# Side-chain swaps in an antibody against a thioredoxin-like protein

A methionine sits in a loop of a bacterial thioredoxin-like fold domain-containing protein, just beyond a helix that carries two more methionines, several leucines and a lysine. This largely hydrophobic patch is the target site for an antibody Fv. All structures and outcomes here are computed, and none has been tested by experiment.

Target sequence: MIIKVVGTGCARCAEAENIVTTAVRETGGTATVEKVTDLKEMMLLGIMSTPAVVIDGRVMCAGRVPSGREAREWVAGGAAP

Starting Fv: VH: QVQLQESGPGLVKPSETLSLTCTVSGFSIEYYFWHWVRQAPGKGLEWLGVILQSDLIDYNTPFTSRLTISVDTSKNQFSLKLSSVTAADTAVYYCARNDDMAFEHWGQGTLVTVSS VL: EIVLTQSPDFQSVTPKEKVTITCRASQSVGTRLHWYQQKPDQSPKLLIKHASTLHSGIPSRFSGSGSGTDFTLTINSLEAEDAATYYCQQTFTAPFTFGQGTKLEIK

In silico complex, binder last:
Amino acid sequence: MIIKVVGTGCARCAEAENIVTTAVRETGGTATVEKVTDLKEMMLLGIMSTPAVVIDGRVMCAGRVPSGREAREWVAGGAAP
Amino acid sequence: QVQLQESGPGLVKPSETLSLTCTVSGFSIEYYFWHWVRQAPGKGLEWLGVILQSDLIDYNTPFTSRLTISVDTSKNQFSLKLSSVTAADTAVYYCARNDDMAFEHWGQGTLVTVSS
Amino acid sequence: EIVLTQSPDFQSVTPKEKVTITCRASQSVGTRLHWYQQKPDQSPKLLIKHASTLHSGIPSRFSGSGSGTDFTLTINSLEAEDAATYYCQQTFTAPFTFGQGTKLEIK
Repeated sequence: MIIKVVGTGCARCAEAENIVTTAVRETGGTATVEKVTDLKEMMLLGIMSTPAVVIDGRVMCAGRVPSGREAREWVAGGAAP
Repeated sequence: QVQLQESGPGLVKPSETLSLTCTVSGFSIEYYFWHWVRQAPGKGLEWLGVILQSDLIDYNTPFTSRLTISVDTSKNQFSLKLSSVTAADTAVYYCARNDDMAFEHWGQGTLVTVSS
Repeated sequence: EIVLTQSPDFQSVTPKEKVTITCRASQSVGTRLHWYQQKPDQSPKLLIKHASTLHSGIPSRFSGSGSGTDFTLTINSLEAEDAATYYCQQTFTAPFTFGQGTKLEIK
């Protein structure tokens, strides 16, 4: 499982990254968390707003910070967006 | 009900800088991708560039040395500056927002004529 | 840069006929290809997104198909108001290029 946290260096993007990283640690998962700050890569992923979370190529959320509960559900159960 | 409106001088002299502003209403411009597109009279559409916030910008290759796109979130506006203009830069200039990668929202367009 | 080539450049058509416009991409764009209608002195108007999804408020006589490099816009029963220039656009990778346009006129 590859989780991409997409965004700039702003506070909302840092919060999203922290929530996802915490969710991976709390579930004991082996997911790799990658930060995406390159504009061309964001466009290739189909991201229209930030922050965004992409899991294995699927956009889980965009233009908002995920909740801790959402992030844990995505990491643990592969829940739909 | 996102609305975009271009504004700026309709006439610019050769070698000077073309400057346009897009005012967005009904939606905050922060954290979204915003585009400039132009169309020379009788010609097709040409994508100029995109901005996300103040520092994530991509320009179409021919414009990288002349084009600056910027954002003013306090005014809910983003802007275009094109330096060293010639008659070839005469066009209708549009601002746009993409939704789901398609350009669903366009301004009405503003004609800029480059003439001495 | 991905070049989009439309065919035909121009077509004079009779009302109620079926019209087909093609767009060929120089490399695969998946389904990230969109169709716009532009009437004189107006902004482009989104018709079809992601190759085949009809945009809200667009008449059902418009349809799109294709993926990869070959795409088609179809107008199944042309109406006089459909006289316009039509553009395809790819948003697979920047720069987000447009086709050269197809102008439809009514006979």

Numbering runs sequentially along each chain and follows no antibody scheme. In the starting model, heavy-chain Phe33 lies against target Leu39, Met42, Met43 and Met48, while heavy-chain Tyr31 and light-chain Arg32 hydrogen-bond to the target backbone. Each step is made from the baseline, the best design so far, and is compared with it.

## Heavy-chain Tyr32 to Leu

Swapping heavy-chain Tyr32 to Leu makes the modelled interaction weaker. The tyrosine, in CDR-H1, rests against target Ser49, whereas the leucine variant cannot be placed with confidence. A branched side chain may fit this loop less well than a flat ring. Tyr32 stays.

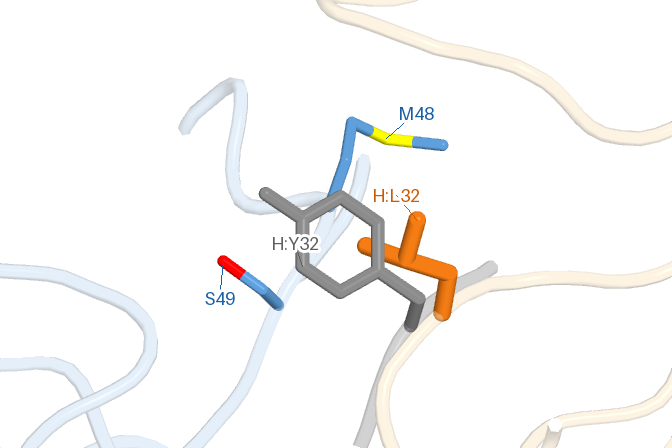
Heavy-chain Tyr32 to Leu, with the old side chain in gray, the new one in orange, and target Met48 and Ser49 in blue. Throughout, dashed lines are the polar contacts of just the one model drawn; a bond that most other predictions lack is treated as absent in the text.

## Heavy-chain Asp58 to Pro

Heavy-chain Asp58 to Pro is predicted to be damaging. This CDR-H2 aspartate only grazes target Leu39 and Lys40, yet with proline no reliable complex emerges. Proline restricts the backbone and lacks an amide hydrogen, so it may distort the antibody locally. The swap is dropped.

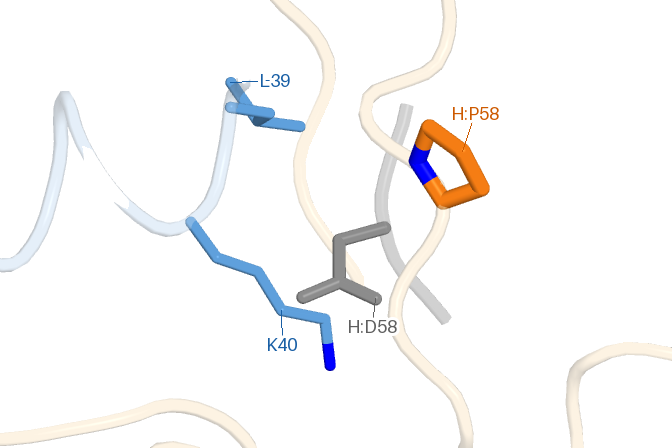
Heavy-chain Asp58 to Pro, laid onto the baseline pose beside target Leu39 and Lys40.

## Heavy-chain Asn98 to Ala

With heavy-chain Asn98 to Ala, the modelled interaction gets stronger. Both residues merely brush target Met48 from CDR-H3, but nearby heavy-chain Met101 now settles against that methionine. Removing a polar amide may let the loop fit the hydrophobic surface more closely. Ala98 enters the baseline.

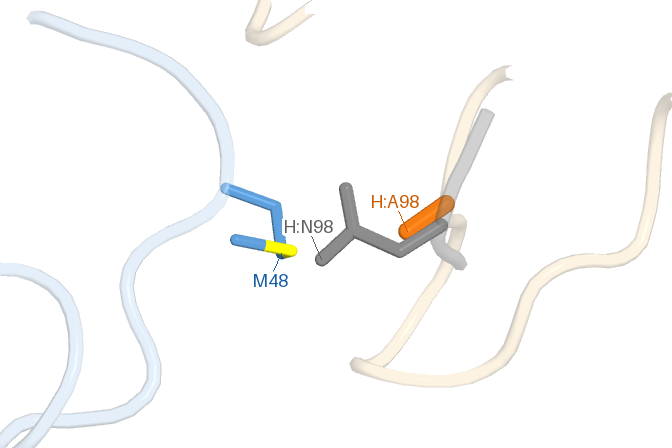
Heavy-chain Asn98 to Ala beside target Met48.

## Heavy-chain Tyr31 to Thr

Changing heavy-chain Tyr31 to Thr weakens the modelled interaction. Threonine keeps the backbone hydrogen bond from CDR-H1 to target Thr50 and leans on that residue, but gives up the ring's contacts with target Cys10 and Arg12. Light-chain Phe92 also loses contact with target Leu44. The shorter side chain probably lacks the necessary reach, and Tyr31 is retained.

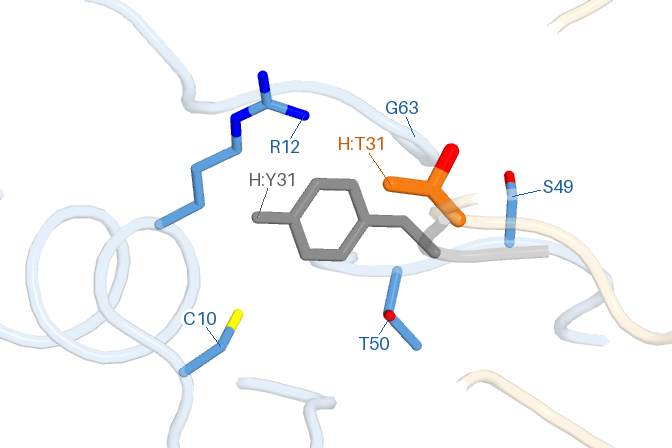
Heavy-chain Tyr31 to Thr among target Cys10, Arg12, Ser49 and Thr50.

## Heavy-chain Gln53 to Asp

Heavy-chain Gln53 to Asp is predicted to be highly advantageous. The CDR-H2 glutamine hydrogen-bonds to target Thr8, which the aspartate scarcely reaches. Heavy-chain Val50 and Leu52 also lose their respective contacts with target Met43 and Thr8. These losses do not explain the gain, but Asp53 is carried forward.

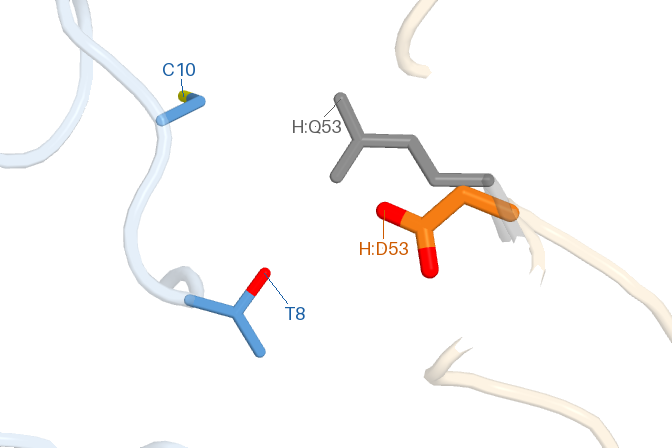
Heavy-chain Gln53 to Asp near target Thr8 and Cys10.

## Heavy-chain Asp58 to Tyr and light-chain Arg32 to Asn

Together, heavy-chain Asp58 to Tyr and light-chain Arg32 to Asn make the modelled interaction much weaker. In the current baseline, the aspartate contacts target Leu39 and forms a salt bridge with Lys40. The CDR-L1 arginine hydrogen-bonds to the backbone of target Met43 and Leu44 and lies along Leu44. The variant removes both charges and has no dependable pose, so neither swap can be singled out. Both are set aside.

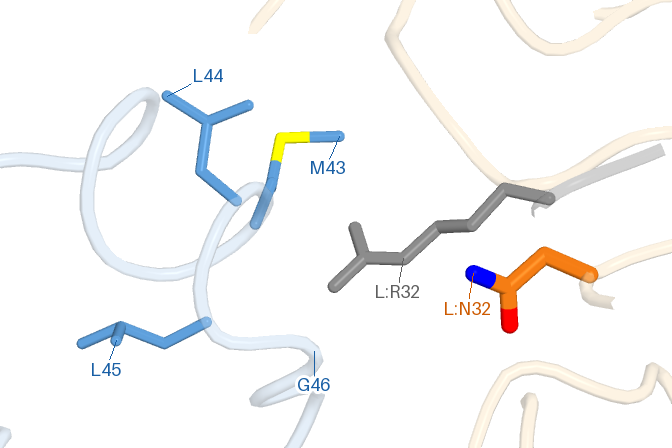
Light-chain Arg32 to Asn beside target Met43, Leu44, Leu45 and Gly46.

## Heavy-chain Tyr32 to Phe

Heavy-chain Tyr32 to Phe is predicted to be tolerated. Phenylalanine preserves the contact with target Ser49 and also meets Met48, which suggests that the tyrosine hydroxyl is dispensable. With no clear gain, the baseline keeps tyrosine.

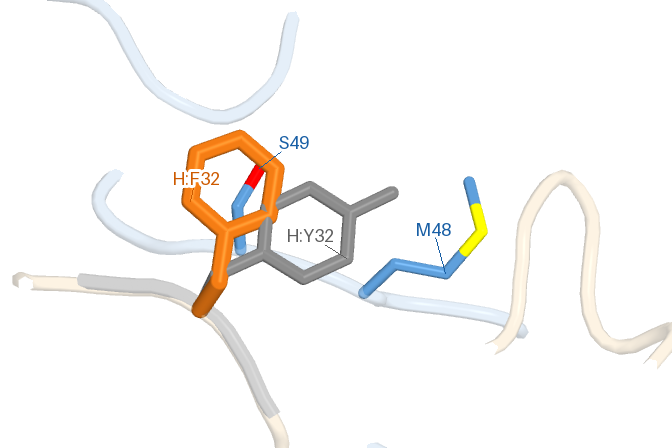
Heavy-chain Tyr32 to Phe next to target Met48 and Ser49.

## Heavy-chain Tyr32 to Trp

Enlarging heavy-chain Tyr32 to Trp leaves the modelled interaction about the same. The indole covers target Met48 as well as the original partner, Ser49. There appears to be room for a larger ring but little reward for it, and the baseline is unchanged.

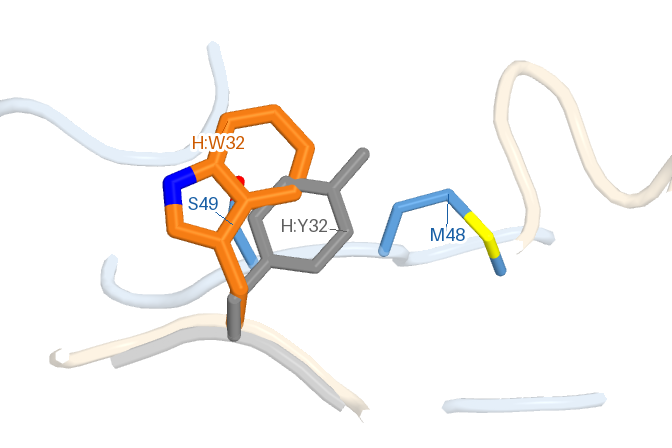
Heavy-chain Tyr32 to Trp with target Met48 and Ser49.

## Heavy-chain Asp58 to Tyr and Ala98 to Gln

Combining heavy-chain Asp58 to Tyr with heavy-chain Ala98 to Gln is predicted to be severely damaging. The first swap removes the charge that pairs with target Lys40, and the second returns a polar amide to the position near target Met48. Either could contribute, and the variant's placement is too uncertain to show new contacts. Neither is kept.

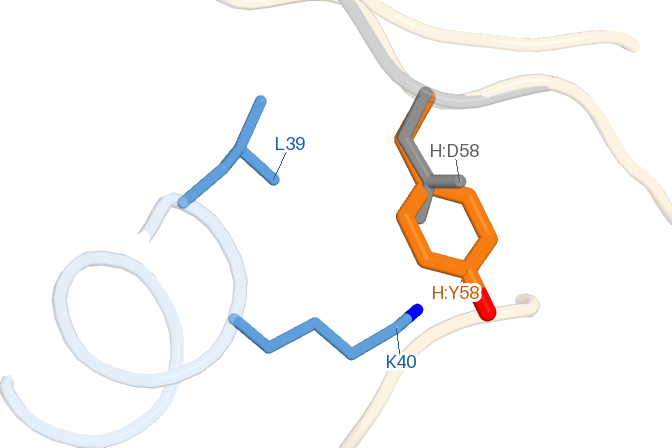
Heavy-chain Asp58 to Tyr, superimposed on the baseline pose near target Leu39 and Lys40.

## Heavy-chain Phe33 to Met and light-chain Phe96 to His

Heavy-chain Phe33 to Met and light-chain Phe96 to His are predicted to be tolerated as a pair. In CDR-H1, methionine retains contact with target Leu39, Met43 and Met48, trades Ile47 for Met42, and keeps the backbone hydrogen bond to Met48. In CDR-L3, histidine only skims target Met43, where phenylalanine packs closely.

Elsewhere, heavy-chain Tyr31, Val50 and Leu52 gain contacts with target Cys10, Met43 and Thr8, respectively, while heavy-chain Asp58 parts from target Leu39. Gains and losses may cancel. Both phenylalanines remain in the baseline.

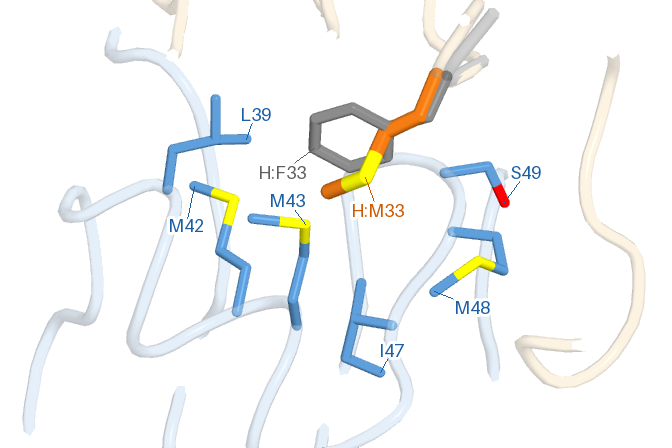
Heavy-chain Phe33 to Met among target Leu39, Met42, Met43, Ile47 and Met48.

## Heavy-chain Tyr32 to Ser

After heavy-chain Tyr32 to Ser, the modelled interaction gets much weaker. The ring that rests on target Ser49 is gone, and the model finds no convincing arrangement of the complex. A hydroxyl on a short side chain seems a poor substitute for aromatic surface, so the swap is discarded.

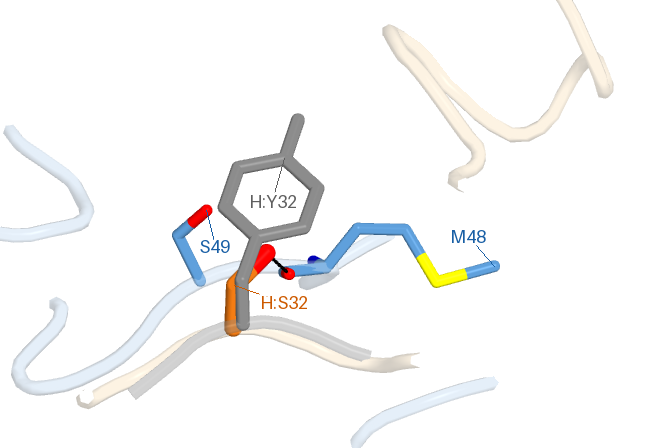
Heavy-chain Tyr32 to Ser beside target Met48 and Ser49.

## Light-chain Phe92 to Leu

Light-chain Phe92 to Leu is predicted to be advantageous. Either side chain at this CDR-L3 position sits against target Leu44, so the contacts alone do not account for the difference. The smaller leucine may fit the helix surface more comfortably while remaining hydrophobic. Leu92 joins the baseline.

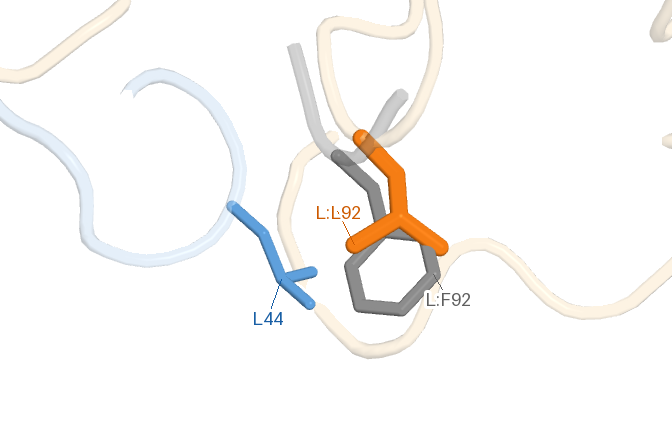
Light-chain Phe92 to Leu next to target Leu44.

## Heavy-chain Tyr32 to Ala and Asp58 to Leu

Pairing heavy-chain Tyr32 to Ala with heavy-chain Asp58 to Leu greatly weakens the modelled interaction. The baseline ring now spans target Met48 and Ser49, and the aspartate touches target Leu39 and pairs with Lys40. The variant yields no trustworthy pose. Losing the ring is a plausible cause, given the serine result, but the leucine's share is unknown. The baseline stands.

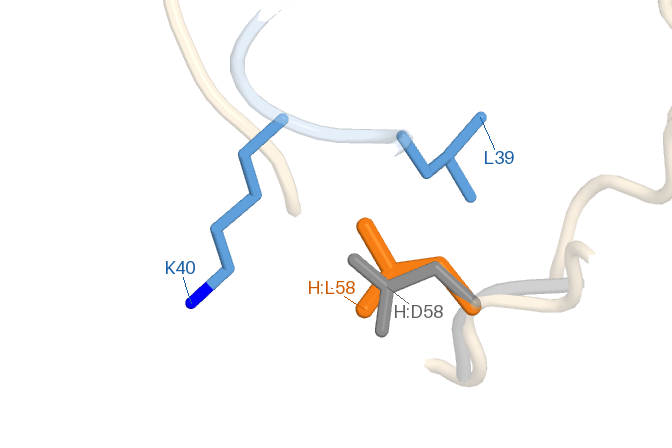
Heavy-chain Asp58 to Leu near target Leu39 and Lys40.

## Heavy-chain Ala98 to Leu

Heavy-chain Ala98 to Leu makes little difference to the modelled interaction. Leucine presses against target Met48, which alanine hardly reaches. Since this larger residue fits, the earlier advantage of alanine over asparagine may reflect polarity more than size. Ala98 is retained.

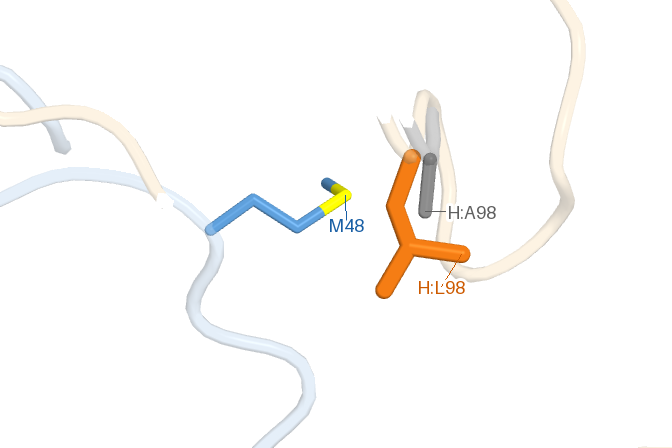
Heavy-chain Ala98 to Leu with target Met48.

## Heavy-chain Asp58 to Tyr and light-chain Ala94 to Leu

When heavy-chain Asp58 to Tyr accompanies light-chain Ala94 to Leu, the modelled interaction gets stronger. Tyrosine gives up the salt bridge and the contact with target Leu39, and instead lies against target Lys40. In CDR-L3, where alanine only grazes that lysine, leucine reaches target Leu39, Lys40 and Met43.

Lysine has a long hydrocarbon stem, so broader nonpolar packing may outweigh the lost charge pair. Neither swap is tested alone, and the credit belongs to the combination. Both enter the baseline.

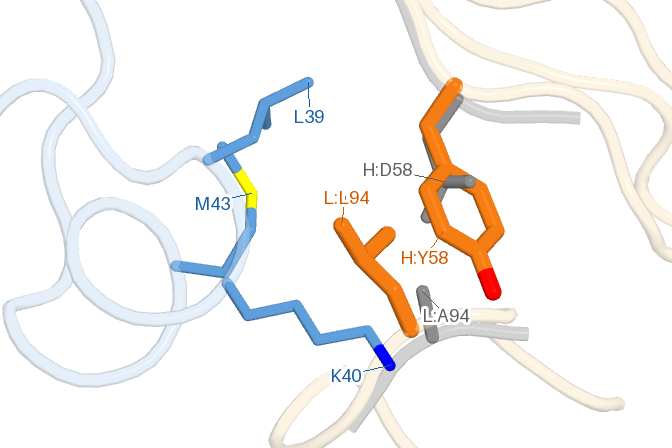
Heavy-chain Asp58 to Tyr and light-chain Ala94 to Leu around target Leu39, Lys40 and Met43.

## Light-chain Arg32 to Asn

On its own, light-chain Arg32 to Asn is predicted to be severely damaging. Arginine hydrogen-bonds to the backbone of target Met43 and Leu44, whereas asparagine makes no lasting contact. Carbonyl groups near a helix end are good acceptors for arginine, and asparagine is probably too short to reach them. This loss could also explain the earlier pair containing the same swap. Arg32 stays.

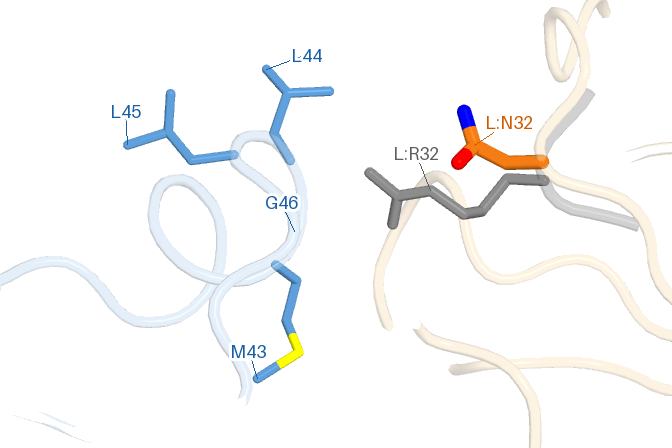
Light-chain Arg32 to Asn alongside target Met43 through Gly46.

## Heavy-chain Tyr31 to Asp and light-chain Arg32 to Phe

With heavy-chain Tyr31 to Asp and light-chain Arg32 to Phe, the modelled interaction becomes much weaker. Aspartate lacks the ring that covers target Cys10 and Arg12, and a phenylalanine side chain cannot donate hydrogen bonds to target Met43 and Leu44. The complex cannot be modelled reliably, and the two effects cannot be separated. Neither swap is adopted.

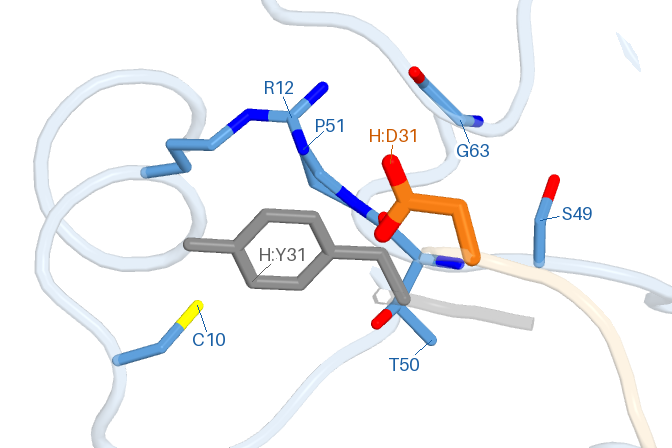
Heavy-chain Tyr31 to Asp, overlaid on the baseline pose among target Cys10, Arg12, Ser49 and Thr50.

## Heavy-chain Tyr32 to Gly

Heavy-chain Tyr32 to Gly is predicted to be highly damaging. Glycine holds no persistent contact in place of the ring's packing on target Met48 and Ser49. Its neighbours suffer too: heavy-chain Tyr31 loses its backbone hydrogen bond to target Thr50, and heavy-chain Phe33 loses both its bond to target Met48 and its contact with Ile47.

Heavy-chain Leu52 picks up target Leu39 and Met42, and heavy-chain Asp53 hydrogen-bonds to target Thr50, but these additions do not compensate. The ring probably helps hold CDR-H1 in register with the target loop, and Tyr32 is kept.

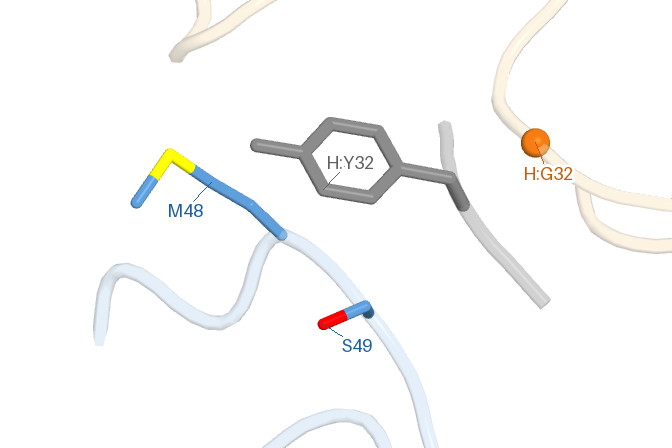
Heavy-chain Tyr32 to Gly near target Met48 and Ser49.

## The resulting design

The best design carries heavy-chain Gln53 to Asp, Asp58 to Tyr and Asn98 to Ala, with light-chain Phe92 to Leu and Ala94 to Leu. Its interface is predicted with confidence, and its modelled interaction is much stronger than that of the starting Fv.

Final Fv: VH: QVQLQESGPGLVKPSETLSLTCTVSGFSIEYYFWHWVRQAPGKGLEWLGVILDSDLIYYNTPFTSRLTISVDTSKNQFSLKLSSVTAADTAVYYCARADDMAFEHWGQGTLVTVSS VL: EIVLTQSPDFQSVTPKEKVTITCRASQSVGTRLHWYQQKPDQSPKLLIKHASTLHSGIPSRFSGSGSGTDFTLTINSLEAEDAATYYCQQTLTLPFTFGQGTKLEIK

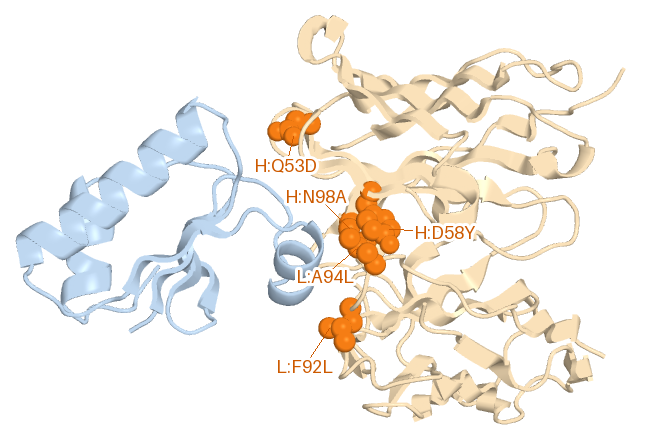
The final complex, with the target in pale blue, the antibody in pale orange and the side chains that differ from the start as orange spheres.

## What this target wants from a binder

Along the target loop from Met48 to Thr50, the predictions favor backbone hydrogen bonds from CDR-H1, supported by large side chains. Heavy-chain position 31 does better with tyrosine than threonine, and position 32 calls for an aromatic ring, whether Tyr, Phe or Trp. Heavy-chain position 33 supplies hydrophobic packing through Phe, or through Met in the one pair tested. Nearby, heavy-chain position 98 suits nonpolar Ala or Leu. Heavy-chain position 53 strongly prefers Asp to Gln, for reasons the contacts leave open.

On the target helix, the predictions favor light-chain Arg32 bonded to the backbone of Met43 and Leu44, light-chain Leu92 against Leu44, and heavy-chain Tyr58 together with light-chain Leu94 around Lys40. They argue against leucine or a small residue at heavy-chain position 32, proline at heavy-chain position 58, and giving up the long hydrogen-bond donor at light-chain position 32.